Scientist: The target is a DUF6017 domain-containing protein from Bacillota, or possibly one domain of it: MDDPMRIIKQYENYLREKLSIDILIQSNPYEVGRINEIFDLMVDVLCSTAKTIRISGDDKPVDVVKAQFMKIDSGHMEYVLDCLKNQITDIRNVKQYLLATIYNAPLTIDHYYTAKVSYDMAHWKETV

The starting design is a 77-residue minibinder: GRAELVAEYERLLRELAEITEELEALEDPDASELIERLDDIAERAYEAMRASGEGYRELERLMRKAKRVRAEAIRRQ

Predicted structure:
Amino acid sequence: MDDPMRIIKQYENYLREKLSIDILIQSNPYEVGRINEIFDLMVDVLCSTAKTIRISGDDKPVDVVKAQFMKIDSGHMEYVLDCLKNQITDIRNVKQYLLATIYNAPLTIDHYYTAKVSYDMAHWKETV
Amino acid sequence: GRAELVAEYERLLRELAEITEELEALEDPDASELIERLDDIAERAYEAMRASGEGYRELERLMRKAKRVRAEAIRRQ
């Protein structure tokens, strides 16, 4: 039987390399705490032995959640950070918000940036 | 196609870097020419994305950089 702490460390090492955490922190030096929070949550999900994880009020099979989390790269991490910066007041449960945002990131990232680009172009000369 | 999009994106990045260096070296408070070039970069990037239907993440990043340089140029005036 493998040592649980050894397995967790293996996932941590894998994710740290896959997500380029050191580069992400270098690029976002004021977000270190948030980056670590997202990283730790992802490790917890990938190491989970639960049958389901609750996402947006829906109990999803853990293997479905893990499959979505395995799609996350450093670009998705920057997207998740950007989503958090744009949330001003309504995060009552940060963990649940992060779970949903990470889970949906592979599906929502292109639409998010399409909308943001369209807005920015329409307001290019108007905003500073 | 995709090759044309990548080539245009790379040209726009090079132009943005050139404008940034010119702004840093600019002694004259009038940055109007640099601002016009930044506006042109944004328009060309947007049109390239619309023509290809892809590159939204890269375009957003480029526009964000150009907007910051533009804001700096305006502050110097």

Where do they meet?

Colleague: Mainly along the target helix carrying Y113, K116, V117, D120 and M121, and at W124 in the loop beyond. The binder's second helix contributes D39, A42, Y46 and M49, and its third supplies residues from Y56 to R70. The structures are computed, and each outcome comes from comparing predicted interfaces, with nothing measured.

Scientist: What does L38F/Y56M do to the starting design?

Colleague: Predicted binding is weaker, so the start remains the working design. Binder L38, in the second helix, grazes the target's W124, while Y56 rests against its Y113 and T114. The mutant cannot be placed reliably, and either mutation could be responsible.

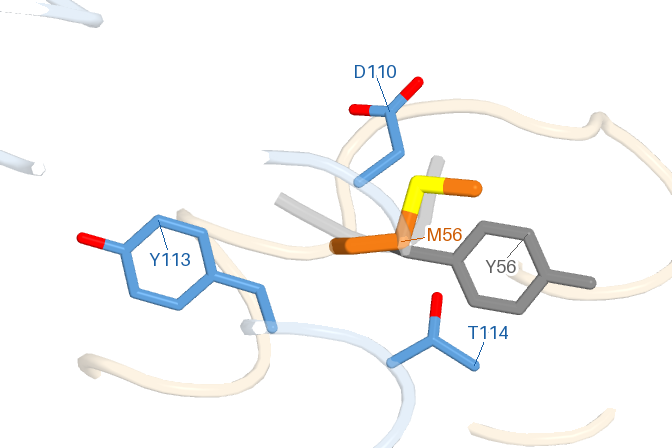
Y56M near target D110, Y113 and T114, with the old side chain gray, the new one orange and target residues blue. Each close-up shows one of several predicted models, with close polar atoms joined by dashes; the text follows the consensus of the predictions, so the two can differ.

Scientist: And M63F, in the third helix?

Colleague: It is computed to be favorable and becomes the working design. Methionine touches the target's D120, M121 and W124; phenylalanine keeps these and adds V117. A broad, rigid ring probably fills this largely hydrophobic patch more completely. Binder K67 also gains a salt bridge to target D120.

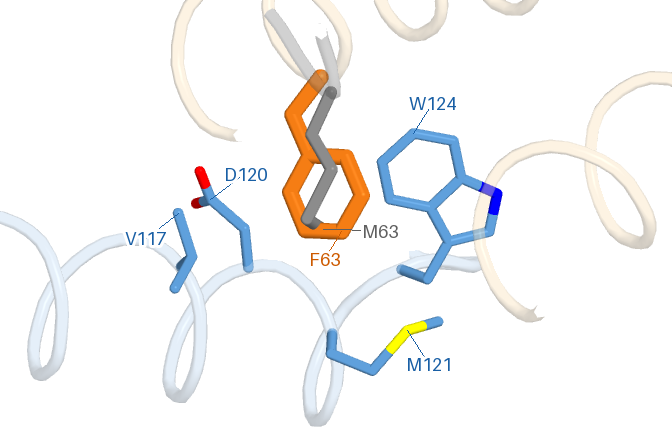
M63F beside target V117, D120, M121 and W124.

Scientist: How does I41L/Y56P fare?

Colleague: Predicted binding is stronger, and both mutations carry forward. Binder position 41 has no consistent target contact with either residue. P56 keeps the tyrosine's contacts with target Y113 and T114 and adds D110. Proline is often tolerated near the start of a helix, as here, and its compact ring may fit closely, though the two mutations share the credit. The gain comes despite binder R61 losing its salt bridge to target E78.

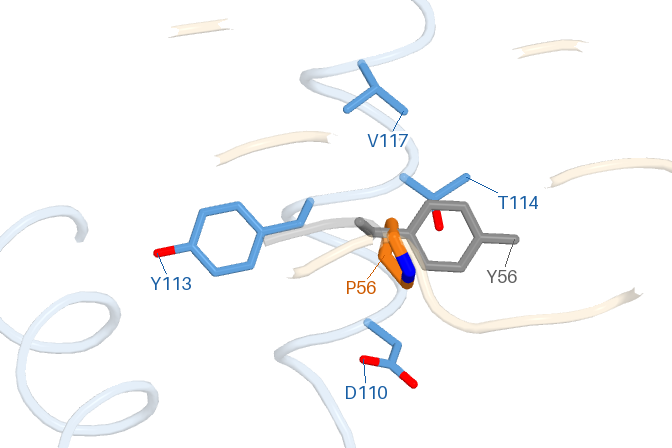
Y56P with target D110, Y113, T114 and V117.

Scientist: What about R57K/F63L?

Colleague: The calculation strongly disfavors it. In the working design, R57 forms a salt bridge with the target's D73 and leans on its I109. Lysine keeps the charge, while leucine removes the ring at 63. No dependable arrangement of the complex emerges, so there are no new contacts to interpret.

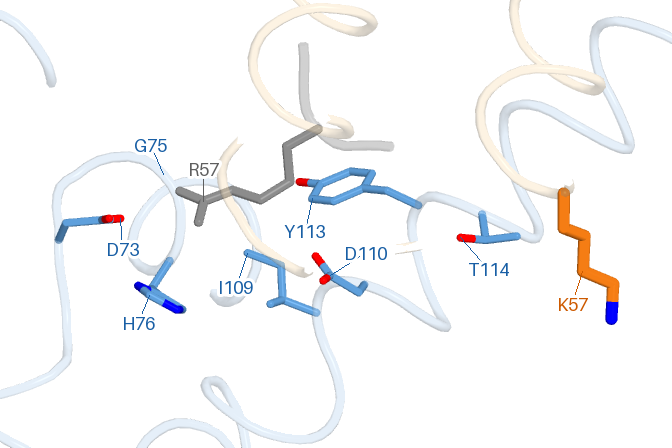
R57K laid onto the earlier design's pose, near target D73, I109 and Y113.

Scientist: And R57E/F63L?

Colleague: Predicted binding is again much weaker, with the binder's placement uncertain. This mutant reverses the charge beside target D73. Since keeping and reversing that charge end alike, suspicion falls on the shared F63L, although both mutants also lose the arginine.

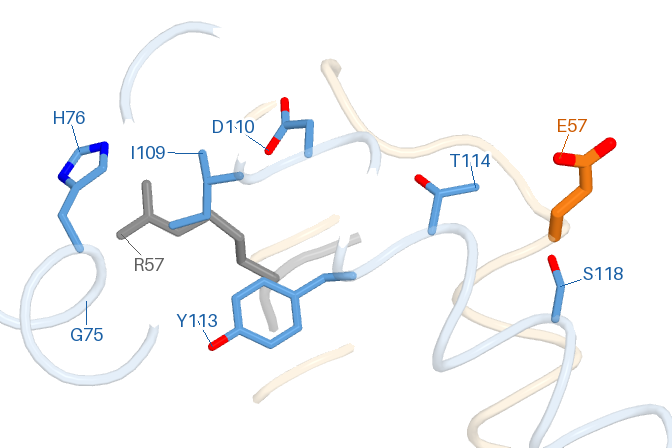
R57E laid onto the earlier design's pose, near target I109, D110 and Y113.

Scientist: What happens with D39E/R57L?

Colleague: It is computed to be unfavorable. Binder D39 lies against the target's W124 and hydrogen-bonds to it; the longer glutamate only brushes W124 and K125. Leucine at 57 trades target D73 and I109 for G75 and Y113. Either lost polar contact could matter, and the return of the salt bridge from binder R61 to target E78 does not make up the difference.

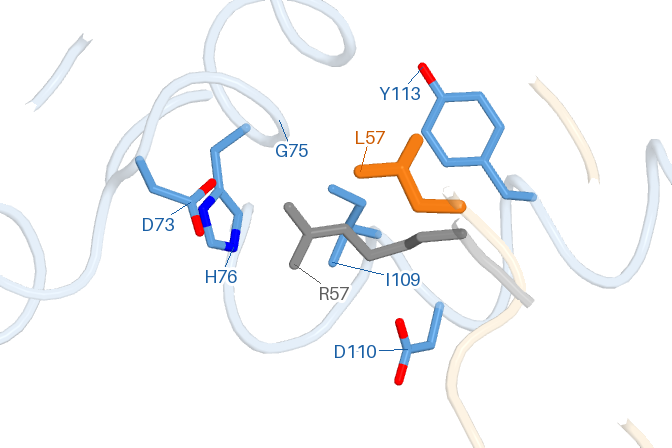
R57L among target D73, G75, I109 and Y113.

Scientist: How about R57H/E60Y?

Colleague: The calculation favors this pair, making it the working design. H57 leaves the target's D73 and I109 for G75 and Y113. Y60 keeps the glutamate's contacts with target Y113, K116 and V117 but gives up the salt bridge to K116. Rings may suit this surface around Y113 better than charges do, though their separate contributions are unresolved. Binder R61 and R64 also form salt bridges with target E78 and D120, respectively, and binder K67 hydrogen-bonds to the backbone of target H123.

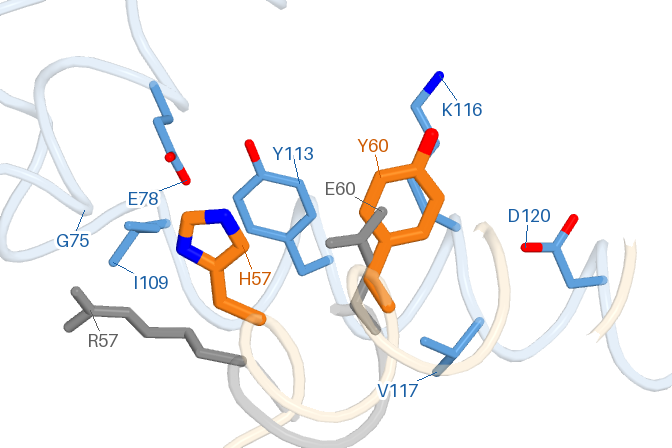
R57H/E60Y with target G75, Y113, K116 and V117.

Scientist: What comes of E43R/R64G?

Colleague: Predicted binding is essentially unchanged, and the working design stays. E43, in the second helix, lies against target M121, which arginine only skims. G64 loses the salt bridge to target D120, and binder K67 loses its backbone hydrogen bond. These contacts appear dispensable, unless the mutations offset each other.

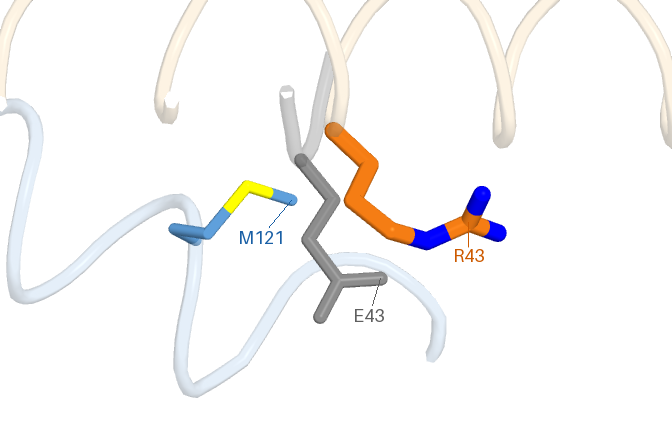
E43R next to target M121.

Scientist: And L59F/K67V?

Colleague: This mutant is disfavored by the calculation. F59 adds target M121 to the leucine's contact with V117, but binder F63 loses V117, suggesting that the rings compete for room. The shorter V67 retains target W124 while losing D120 and H123. Binder D39 also loses its hydrogen bond to W124. New salt bridges from binder D39 and E43 to target K125 evidently do not compensate.

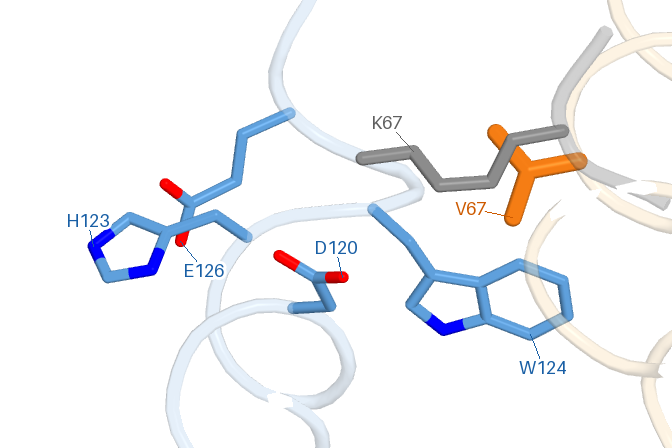
K67V near target D120, H123 and W124.

Scientist: What does F63L do alone?

Colleague: Predicted binding is far weaker. In the working design, F63 spans the target's V117, M121 and W124; with leucine, the binder finds no convincing position. Hydrophobicity alone seems insufficient, since branched leucine may lack the reach of phenylalanine or the original methionine. This mutation could also account for the large losses in the earlier pairs containing it.

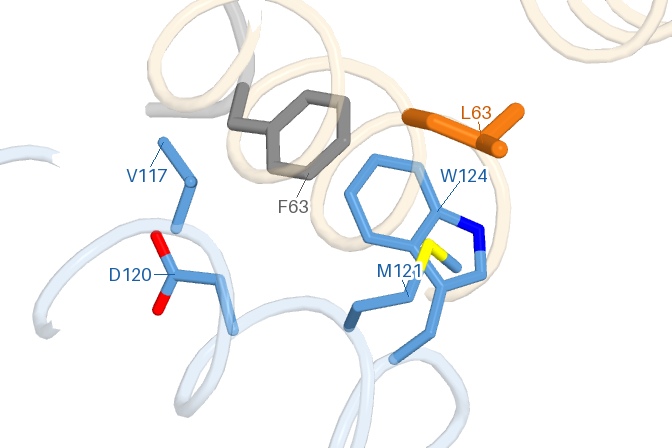
F63L laid onto the earlier design's pose, beside target V117, D120, M121 and W124.

Scientist: What about H57Y/R70Y?

Colleague: It is computed to be strongly unfavorable. Y57 touches the target's G75 and Y113, as histidine does, and Y70, further along the third helix, adds target W124 to the arginine's contact with K125. Binder R64 loses its salt bridge, but that is tolerated in E43R/R64G. The contacts do not explain so large a drop.

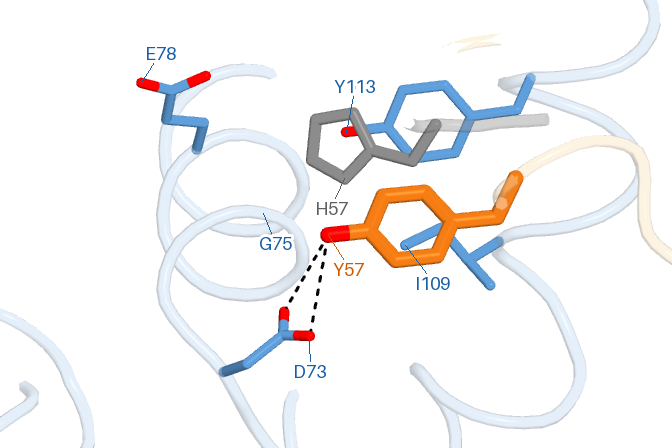
H57Y near target G75, E78 and Y113.

Scientist: And Y60R/F63L?

Colleague: The calculation heavily disfavors it. The binder adopts a different pose, in which neither new residue holds a lasting contact with the target. Both rings that meet target V117 from these positions are gone. Since F63L alone causes a large loss, this says little about arginine at 60.

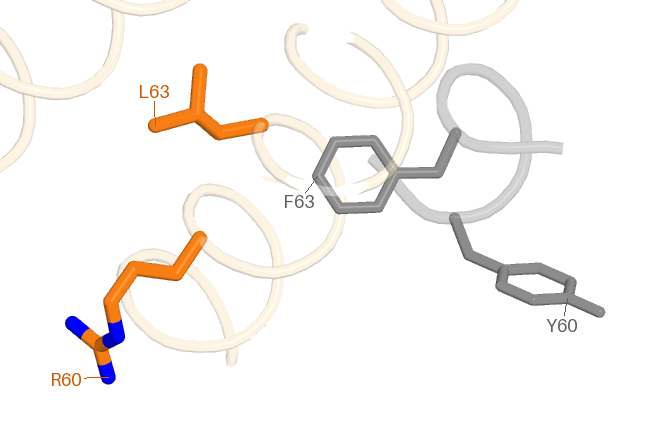
Y60R/F63L with the old binder laid onto the new pose, where no target residue is close enough to draw.

Scientist: How does Y46F/H57E compare?

Colleague: Predicted binding is weaker. F46, in the second helix, keeps the tyrosine's contacts with target V117, S118 and M121, but lacks the hydroxyl that hydrogen-bonds to S118. E57 keeps target Y113 and loses G75, while binder R61 swaps its salt bridge with target E78 for a hydrogen bond to Y113. Either mutation could carry the cost.

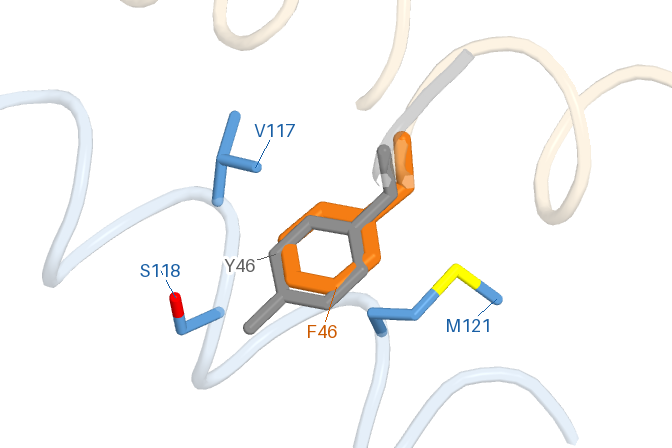
Y46F against target V117, S118 and M121.

Scientist: What is the effect of Y60V?

Colleague: It is strongly disfavored by the calculation. Tyrosine covers the target's Y113, K116 and V117, whereas valine reaches only Y113. Binder R64 also shifts from target D120 to D82. The earlier glutamate reaches the same residues as tyrosine, so length probably matters here, and valine's low helix propensity may add to the penalty.

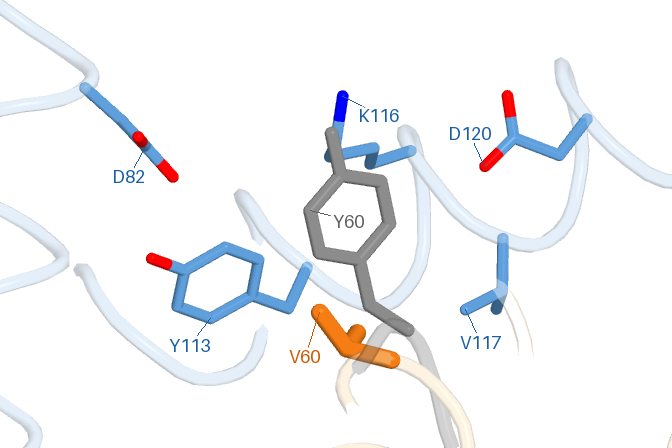
Y60V with target Y113, K116 and V117.

Scientist: And R50Q/H57R?

Colleague: The pair is computed to be unfavorable. Binder position 50 stays clear of the target with either residue. The restored R57 keeps target Y113, gains I109 and a salt bridge to D110, and loses G75. Binder L38 also slips off target W124. This suggests that histidine suits the site better even when arginine finds a charged partner, though R50Q could act indirectly.

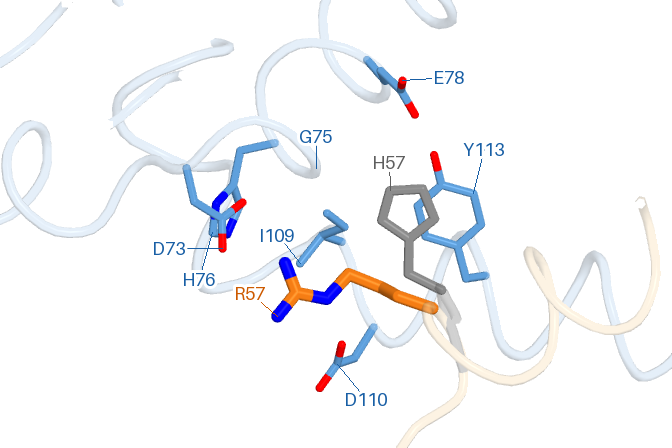
H57R near target G75, I109, D110 and Y113.

Scientist: What happens with R61H/F63S?

Colleague: Predicted binding is much weaker. H61 only grazes target E78, losing the arginine's salt bridge. Small, polar S63 gives up target V117 and M121 and makes only faint contact with D120 and W124. The binder's L38, D39 and E43 lose packing too. Given F63L, the missing ring is the likelier cause, although this pair does not isolate it.

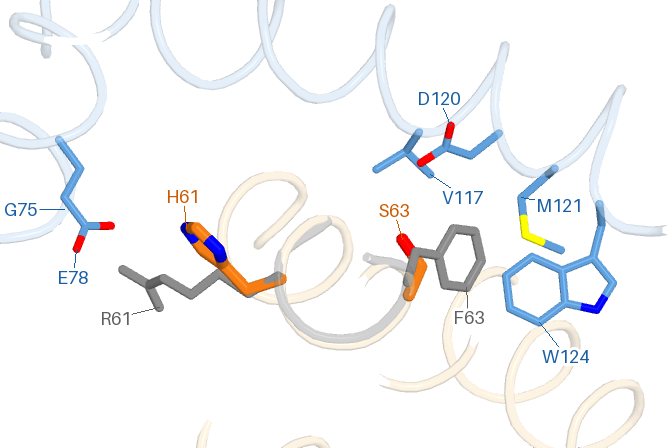
R61H/F63S with target E78, V117, M121 and W124.

Scientist: And E15R/H57E?

Colleague: The calculation disfavors it. Position 15, in the binder's first helix, stays away from the target. E57 still meets target G75 and Y113, but binder R61 loses its salt bridge to target E78, as in Y46F/H57E. A negative charge near E78 may be unwelcome, though neither mutant tests H57E alone.

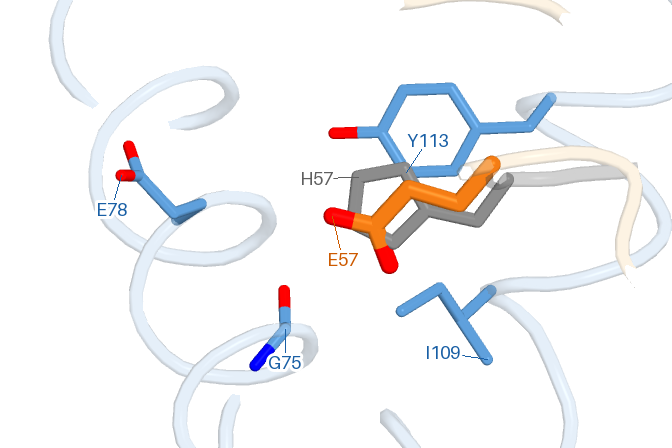
H57E near target G75, E78 and Y113.

Scientist: Which design comes out best overall?

Colleague: The one carrying I41L/Y56P/R57H/E60Y/M63F. Its predicted binding is far stronger than the start's, and its interface is modelled with confidence.

Its sequence is: GRAELVAEYERLLRELAEITEELEALEDPDASELIERLDDLAERAYEAMRASGEGPHELYRLFRKAKRVRAEAIRRQ

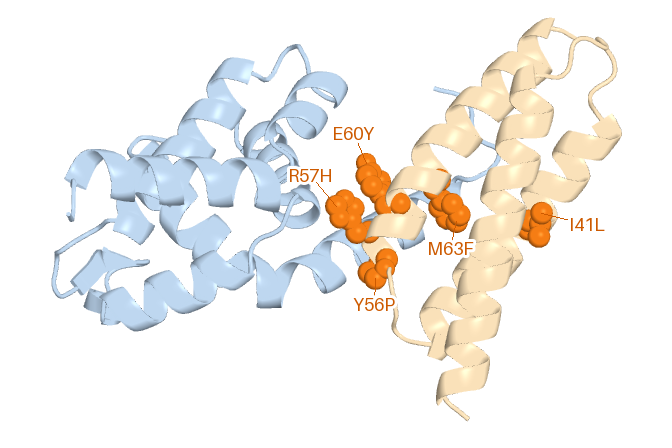
The whole final complex, with the target pale blue, the binder pale orange and side chains that differ from the start shown as orange spheres.

Scientist: So what does this target want from a binder?

Colleague: The predictions favor broad side chains covering the target's surface from Y113 to W124. The clearest evidence is for phenylalanine at binder position 63, across V117, M121 and W124, and tyrosine at 60, across Y113, K116 and V117. They disfavor leucine at 63 and valine at 60, and probably serine at 63.

From paired mutations, and so less certainly, they favor compact proline at 56 and histidine at 57, beside the target's Y113. They also support keeping binder Y46 and D39, which hydrogen-bond to target S118 and W124, respectively, along with L59 and K67. Glutamate at 57 and extra bulk at 59 look best avoided. Salt bridges are a poor guide here, since they come and go without tracking the outcome, so the predictions favor securing the close aromatic fit first.